# Fitting an antibody Fv to a Paraburkholderia ethanolamine utilization protein

A surface that sets oily side chains beside acidic ones poses a double problem: a binder must cover the former without stripping water from the latter and leaving their charges unpaired. The site on this ethanolamine utilization protein from Paraburkholderia combined an aromatic, largely helical patch, an acidic stretch and a partly hydrophobic loop. All structures and binding effects described here came from computation, and none was measured.

Target: MEGAAVDVRFDSTHLFLDMSDGRAVSFPLDWFPVLQAATAAEREHLAISMDHQQLVWPEIDEDVNVPALLSFQSENAARSCDSPEGDFPASPPST

Starting Fv: VH: EVKLVESGGGLGQPGGSLRLSCATSGFTFGNEKYNWARQPPGKALEWLGFINQNGPIITTEYSASVKGRFTISRDNSQGILYLQMNTLRAEDSATYYCARHERGKGTYWGQGTSVTVSS VL: DVLMTQTPLSLPVSLGDQASISCRFSQSPLNPKLSLLLEWYLQKSGQSPKLLIYKLSNRASGVPDRFSGSGSGTDFTLKISRVEAEDLGVYYCFQSFEIPYTFGGGTKLEIK

In silico complex, binder last:
Amino acid sequence: MEGAAVDVRFDSTHLFLDMSDGRAVSFPLDWFPVLQAATAAEREHLAISMDHQQLVWPEIDEDVNVPALLSFQSENAARSCDSPEGDFPASPPST
Amino acid sequence: EVKLVESGGGLGQPGGSLRLSCATSGFTFGNEKYNWARQPPGKALEWLGFINQNGPIITTEYSASVKGRFTISRDNSQGILYLQMNTLRAEDSATYYCARHERGKGTYWGQGTSVTVSS
Amino acid sequence: DVLMTQTPLSLPVSLGDQASISCRFSQSPLNPKLSLLLEWYLQKSGQSPKLLIYKLSNRASGVPDRFSGSGSGTDFTLKISRVEAEDLGVYYCFQSFEIPYTFGGGTKLEIK
Repeated sequence: MEGAAVDVRFDSTHLFLDMSDGRAVSFPLDWFPVLQAATAAEREHLAISMDHQQLVWPEIDEDVNVPALLSFQSENAARSCDSPEGDFPASPPST
Repeated sequence: EVKLVESGGGLGQPGGSLRLSCATSGFTFGNEKYNWARQPPGKALEWLGFINQNGPIITTEYSASVKGRFTISRDNSQGILYLQMNTLRAEDSATYYCARHERGKGTYWGQGTSVTVSS
Repeated sequence: DVLMTQTPLSLPVSLGDQASISCRFSQSPLNPKLSLLLEWYLQKSGQSPKLLIYKLSNRASGVPDRFSGSGSGTDFTLKISRVEAEDLGVYYCFQSFEIPYTFGGGTKLEIK
């Protein structure tokens, strides 16, 4: 299963990663304190790396590794398919 | 005062291993990105890799020259970064630096630790 | 990989001269704002690299205002308006917008 990140969206509690294959996955926004404190304009000033593996916000010094997020989400989805997205993860990963 | 102090350098054997440490102090060890770089004698600086953390997610990336041989890790409770160097080669002889990227302030490097790999 | 060509390799100056050091990228970032992930360092003999400029043009704490960074696209420049003896050493540019991160090859600023 492969896809490239094509967009990022936010609500008050979550970051939503939109993938080229049509998937959308979500992560708690409080994992990203810099993005949580940023303005809506700053969050929208995302740059995606040439290999589509990094999401970069140069103005606010934040970057996110897409494969690492997807691997973490896939592992948690396999363990807790009905887990609420609000306080994610509800249990620690296997590390 | 923020400090980064590398240690663990010395003489290594080809095919052997060394573990470098980077002790951090003067700040809360947190979500900033930490880098390793090296400089062979008389040569330019070379980036080796970084470790970053977002919530429970830890990400490492490596240059091609060390990928598969070197591993970056962190001990958050002690505020220590590690560089595990396996399968050493003569071309790994260099001064090794750790660095912390401070948001809004740039990247700051330690004083370095010397590694010599000889047959 | 983003390759960085730093010129000149050696820059002989007299004290008081203006100096200009260039860093050229092999590829322009798709988003121009990625060029903000450029830093400049000075490394004096026997010392670790010291940060001069971060985010393309911001001086690090304690760096004199005779240092300035600028550029866009693939071409970036560090300028020293009046070279002093303490400015001698090797200068490096560093990019962190594309993995692998890379340094330029260095420019030695030295007395004529």

Binder residues are marked HC (heavy chain) or LC (light chain) and numbered sequentially along each chain; unmarked residues belong to the target. Each trial was compared with the current lead, initially the starting Fv.

## 1. HC isoleucine 57 to phenylalanine

Mutating HC isoleucine 57 to phenylalanine did not move predicted binding. In CDR-H2, the isoleucine lay against Trp31, Ala68, Leu69 and Phe72. The ring kept these partners and reached Phe32, but HC Asn54 lost its own contact with Phe32, perhaps cancelling the gain.

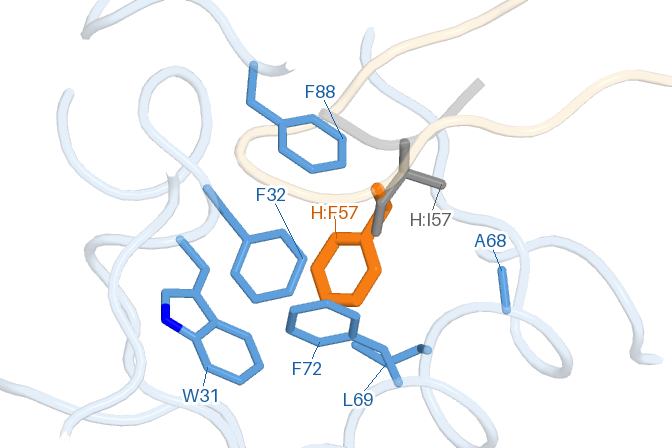
HC isoleucine 57 to phenylalanine beside Trp31, Phe32, Ala68, Leu69 and Phe72, with the old side chain gray, the new one orange and target residues blue. These views use one predicted model apiece and draw its polar contacts as dashes; the discussion ignores those that don't recur across predictions.

## 2. LC leucine 36 to glutamate

Under LC leucine 36 to glutamate, the modelled interface became neither stronger nor weaker. The CDR-L1 leucine had rested on Pro58 and Glu59; glutamate only grazed Pro58. LC Lys33 lost its salt bridge to Glu59, while LC Lys55 gained a possibly compensating hydrogen bond to the Pro58 backbone.

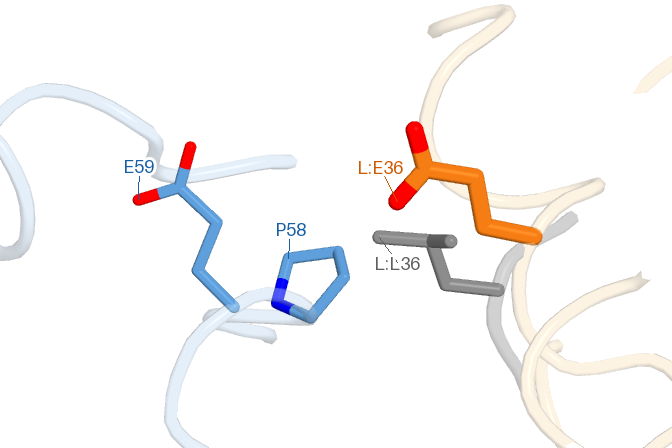
LC leucine 36 to glutamate, with Pro58 and Glu59.

## 3. HC isoleucine 57 to valine, LC leucine 36 to lysine

Given HC isoleucine 57 to valine and LC leucine 36 to lysine, the variant was expected to equal the current lead in binding. Valine, shorter but still hydrophobic, preserved the isoleucine's contacts. Lysine gave up the leucine's packing and found no lasting partner, despite the nearby Glu59.

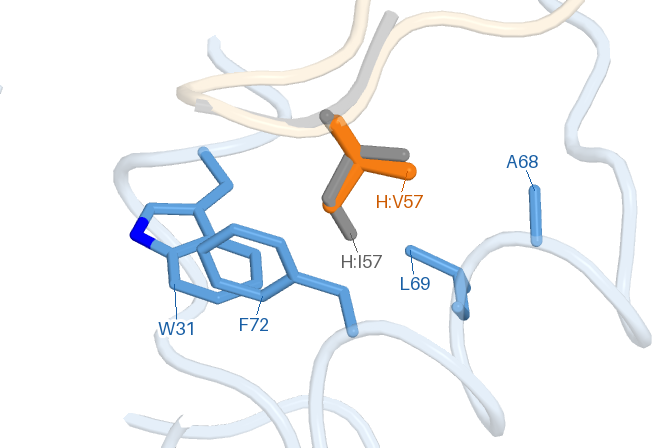
HC isoleucine 57 to valine, with Trp31, Ala68, Leu69 and Phe72.

## 4. HC asparagine 31 to threonine, LC asparagine 31 to aspartate

The variant with HC asparagine 31 to threonine and LC asparagine 31 to aspartate was predicted to bind more avidly, and became the current lead. The CDR-H1 threonine lost a marginal contact with Pro33, while the CDR-L1 aspartate stayed against Ala47. LC Lys33 left Glu59 to lie along Leu46 and Ala47, hydrogen-bonding to the Leu46 backbone. The new carboxylate may have repositioned it, but neither mutation was tested alone.

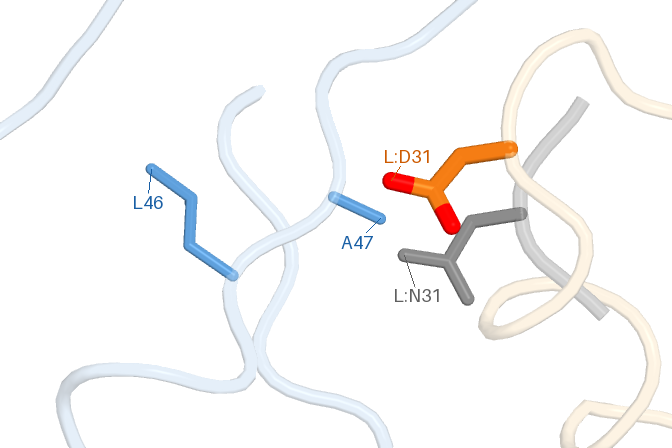
LC asparagine 31 to aspartate, with Leu46 and Ala47.

## 5. HC isoleucine 58 to tyrosine

The sequence containing HC isoleucine 58 to tyrosine bound more loosely in the prediction and was set aside. Neither side chain engaged the target steadily. However, hydrogen bonds from HC Gly55 and HC Arg103 to the backbones of Trp31 and Asp61, respectively, disappeared, suggesting that the ring disturbed the binding loops indirectly.

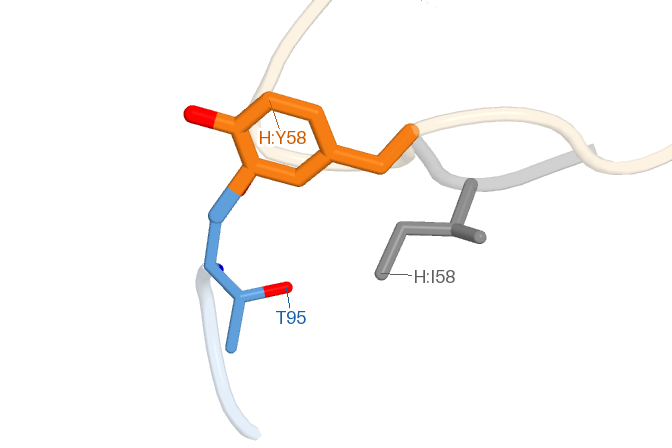
HC isoleucine 58 to tyrosine, with Thr95.

## 6. HC arginine 103 to glutamine, LC leucine 36 to valine

The binder was changed by HC arginine 103 to glutamine and LC leucine 36 to valine, with no net effect on computed binding. In CDR-H3, glutamine still packed against Val34 and Asp61, but lost the Glu62 salt bridge and moved its hydrogen bond from the Asp61 backbone to that of Ile60. Valine merely brushed Pro58, whose backbone gained a bond from LC Lys55.

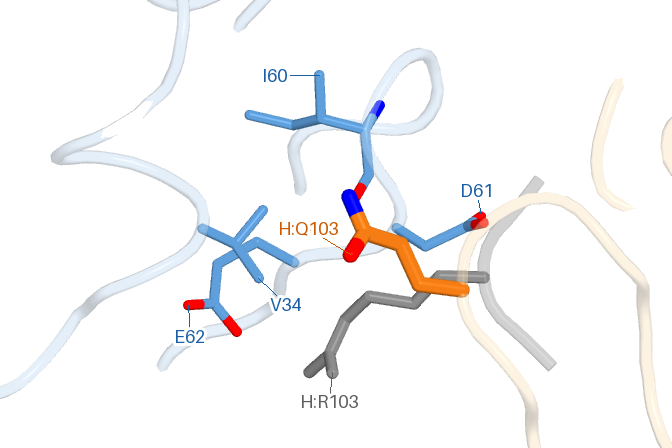
HC arginine 103 to glutamine, with Val34, Ile60, Asp61 and Glu62.

## 7. LC isoleucine 99 to serine

Mutating LC isoleucine 99 to serine left predicted binding where it was. The small polar residue abandoned the contact between CDR-L3 and Gln54, which apparently contributed little.

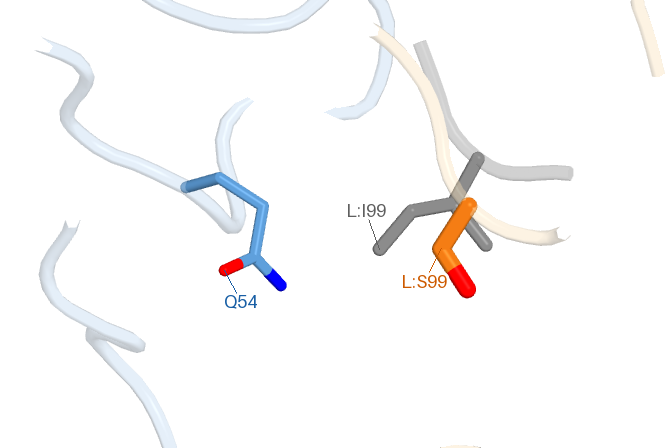
LC isoleucine 99 to serine, with Gln54.

## 8. LC serine 28 to leucine

Under LC serine 28 to leucine, the modelled interface kept its strength. Both residues only skimmed Met50 from CDR-L1, so the added hydrocarbon found little to cover.

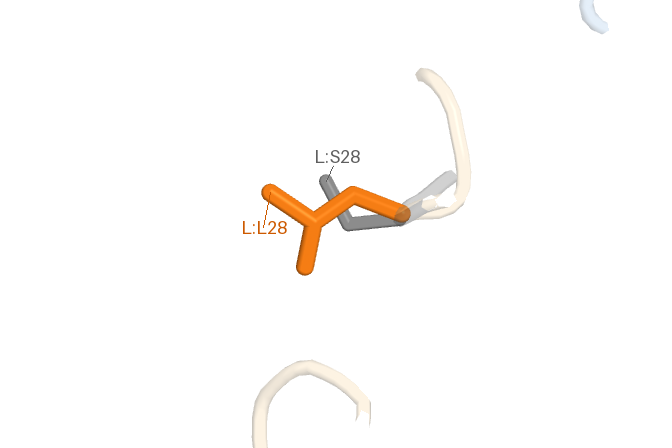
LC serine 28 to leucine, with no target residue near enough to draw.

## 9. LC glutamate 98 to asparagine

Given LC glutamate 98 to asparagine, binding was expected to match the current lead. The CDR-L3 glutamate had packed against Met50 and hydrogen-bonded to its backbone, but sat near the like-charged Asp51. Asparagine scarcely reached Met50, so relieved repulsion may have balanced lost contact.

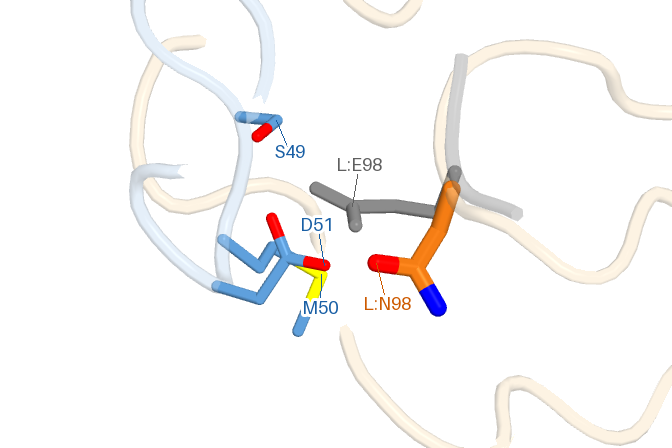
LC glutamate 98 to asparagine, with Ser49, Met50 and Asp51.

## 10. HC glycine 55 to glutamate, HC arginine 103 to tyrosine

The variant with HC glycine 55 to glutamate and HC arginine 103 to tyrosine was predicted to bind less avidly and was dropped. Glutamate retained the main-chain bond to Trp31. Tyrosine packed against Val34, Ile60 and Asp61, but made neither the salt bridge nor the backbone hydrogen bond that glutamine had managed. That loss, or an added acid facing an acidic target, could have been responsible.

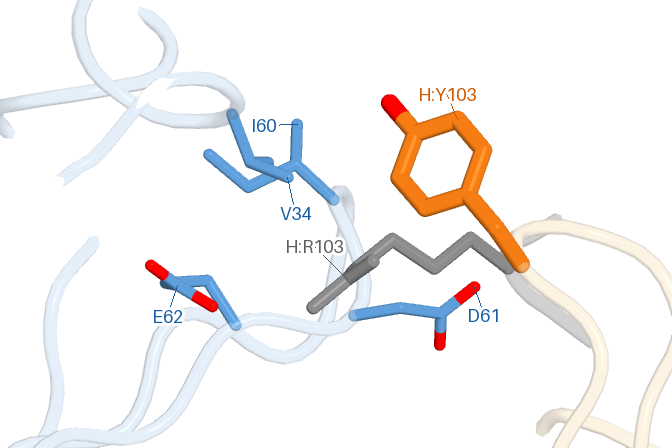
HC arginine 103 to tyrosine, with Val34, Ile60, Asp61 and Glu62.

## 11. LC aspartate 31 to glutamate, LC leucine 34 to methionine

The sequence containing LC aspartate 31 to glutamate and LC leucine 34 to methionine bound with unchanged tightness in the model. Both CDR-L1 mutations conserved chemistry and contacts: the acid against Ala47, the hydrophobe against Ala47 and Val56. LC Lys33 traded packing on Leu46 for Pro58.

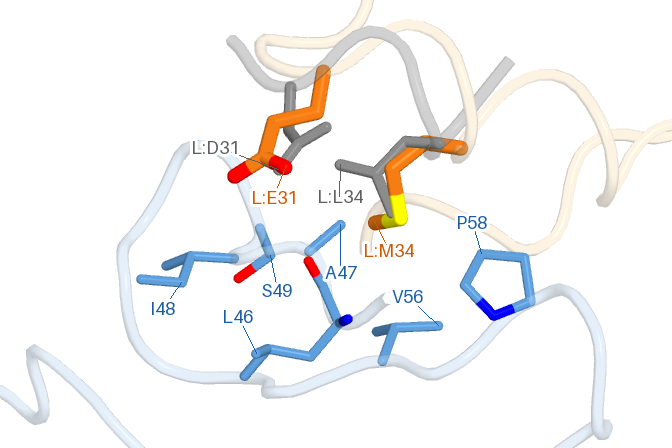
LC aspartate 31 to glutamate and leucine 34 to methionine, with Leu46, Ala47, Val56 and Pro58.

## 12. HC asparagine 52 to lysine

The binder was changed by HC asparagine 52 to lysine; predicted binding was enhanced, and this became the current lead. Asparagine had hardly reached Asp63. The longer, positive lysine formed a salt bridge with Glu62 and a hydrogen bond to the Asp63 backbone, plausibly explaining the gain. Elsewhere in CDR-H2, HC Asn54 replaced HC Gly55 in bonding to the Trp31 backbone, HC Ile57 reached Phe27 and HC Thr59 met Ala68.

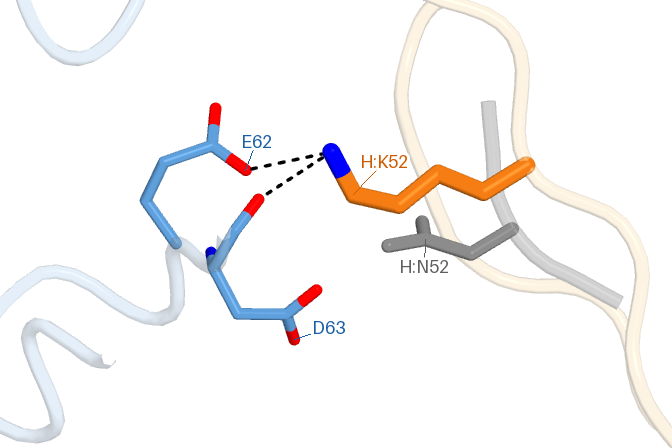
HC asparagine 52 to lysine, with Glu62 and Asp63.

## 13. HC threonine 59 to alanine

Mutating HC threonine 59 to alanine improved predicted binding and was carried forward. Alanine kept the contact with Asn65 but released Ala68. HC Lys52 now packed against Asp63 and framework HC Glu61 hydrogen-bonded to Gln54, although HC His101 left Asp61. The smaller side chain may have let its neighbours settle closer.

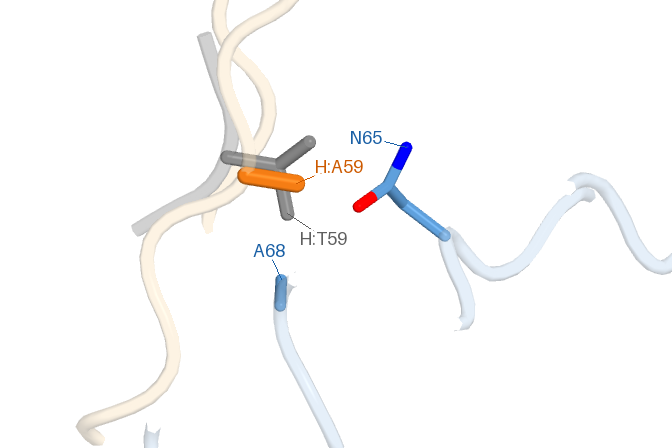
HC threonine 59 to alanine, with Asn65 and Ala68.

## 14. LC leucines 30 and 34 to isoleucine

Under LC leucine 30 to isoleucine and LC leucine 34 to isoleucine, the computed interface grew neither stronger nor weaker. LC Ile30 held on to Met50, whereas LC Ile34 withdrew from Ala47 and Val56. LC Phe97 took up both, along with Ser49, apparently filling the vacancy.

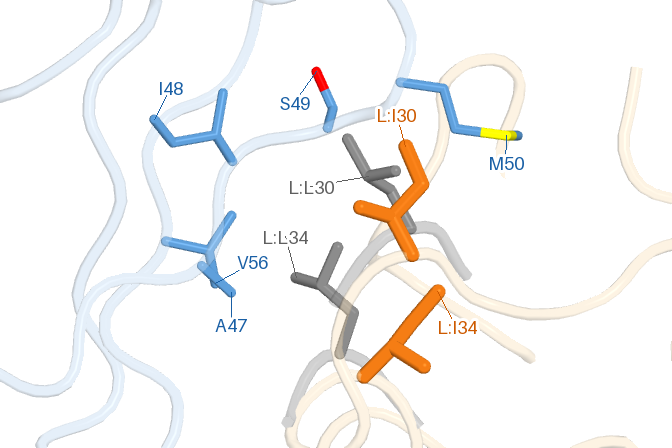
LC leucines 30 and 34 to isoleucine, with Ala47, Ser49, Met50 and Val56.

## 15. LC phenylalanine 97 to tyrosine

Given LC phenylalanine 97 to tyrosine, the variant was expected to bind on a par with the current lead. Either CDR-L3 ring only grazed Ser49, and the added hydroxyl found no target partner.

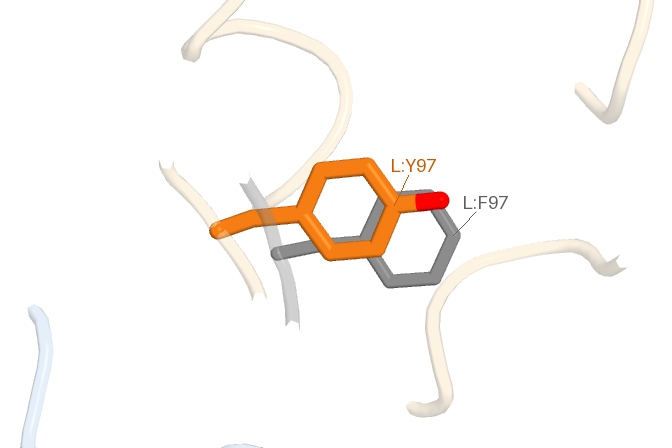
LC phenylalanine 97 to tyrosine, with no target residue near enough to draw.

## 16. LC leucine 34 to tryptophan, LC glutamate 98 to histidine

The variant with LC leucine 34 to tryptophan and LC glutamate 98 to histidine was predicted to bind about as well as the current lead. Tryptophan lost Ala47 and Val56, which LC Phe97 again covered. Histidine stayed against Ser49 and Met50, shedding both the backbone hydrogen bond and the like-charge pairing with Asp51.

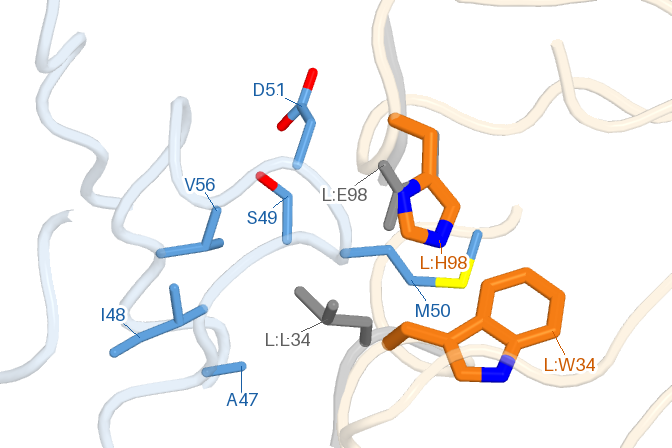
LC leucine 34 to tryptophan and glutamate 98 to histidine, with Ala47, Ser49, Met50, Asp51 and Val56.

## 17. LC phenylalanine 97 to proline

The sequence containing LC phenylalanine 97 to proline bound just as tightly in the prediction. Proline exchanged a glancing contact with Ser49 for packing on Val56, while LC Leu36 slipped off Pro58, seemingly an even trade.

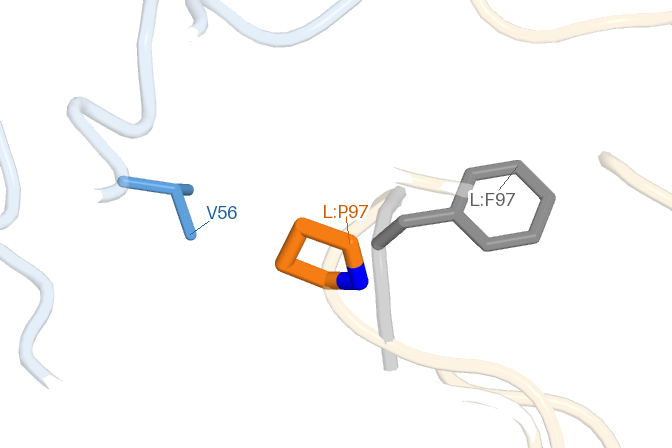
LC phenylalanine 97 to proline, with Val56.

## What the predictions favored

The best design came from trial 13 and carried HC Thr31, HC Lys52, HC Ala59 and LC Asp31. Its interface was confidently modelled, with HC Thr31 now resting on Pro33, and its predicted binding far exceeded that of the starting Fv.

Final Fv: VH: EVKLVESGGGLGQPGGSLRLSCATSGFTFGTEKYNWARQPPGKALEWLGFIKQNGPIIATEYSASVKGRFTISRDNSQGILYLQMNTLRAEDSATYYCARHERGKGTYWGQGTSVTVSS VL: DVLMTQTPLSLPVSLGDQASISCRFSQSPLDPKLSLLLEWYLQKSGQSPKLLIYKLSNRASGVPDRFSGSGSGTDFTLKISRVEAEDLGVYYCFQSFEIPYTFGGGTKLEIK

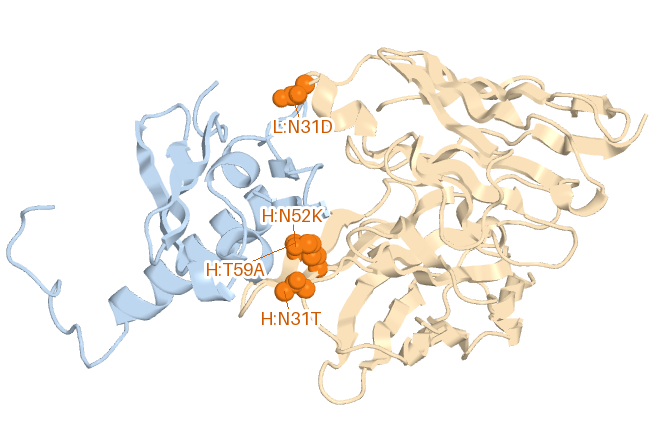
The whole final complex, with the target pale blue, the binder pale orange and side chains that differ from the start as orange spheres.

Along the acidic stretch, the predictions favored positive side chains: HC Lys52 and HC Arg103 at Glu62, HC Lys33 at Asp63 and LC Lys55 at Asp61. Glutamine was tolerated at HC 103, where it still bonded to the target backbone. The patch around Trp31 and Phe72 was covered by HC Pro56 and a hydrophobe at HC 57, with no advantage from enlarging the latter. Beside Asn65, small alanine was preferred to threonine at HC 59.

The light chain covered Ala47, Met50 and Val56 mainly with hydrophobic residues and accepted varied replacements, while LC Asp31 was favored in company with HC Thr31. The changes to avoid were tyrosine at HC 58, although that position made no steady target contact, and the combination of HC Glu55 with HC Tyr103.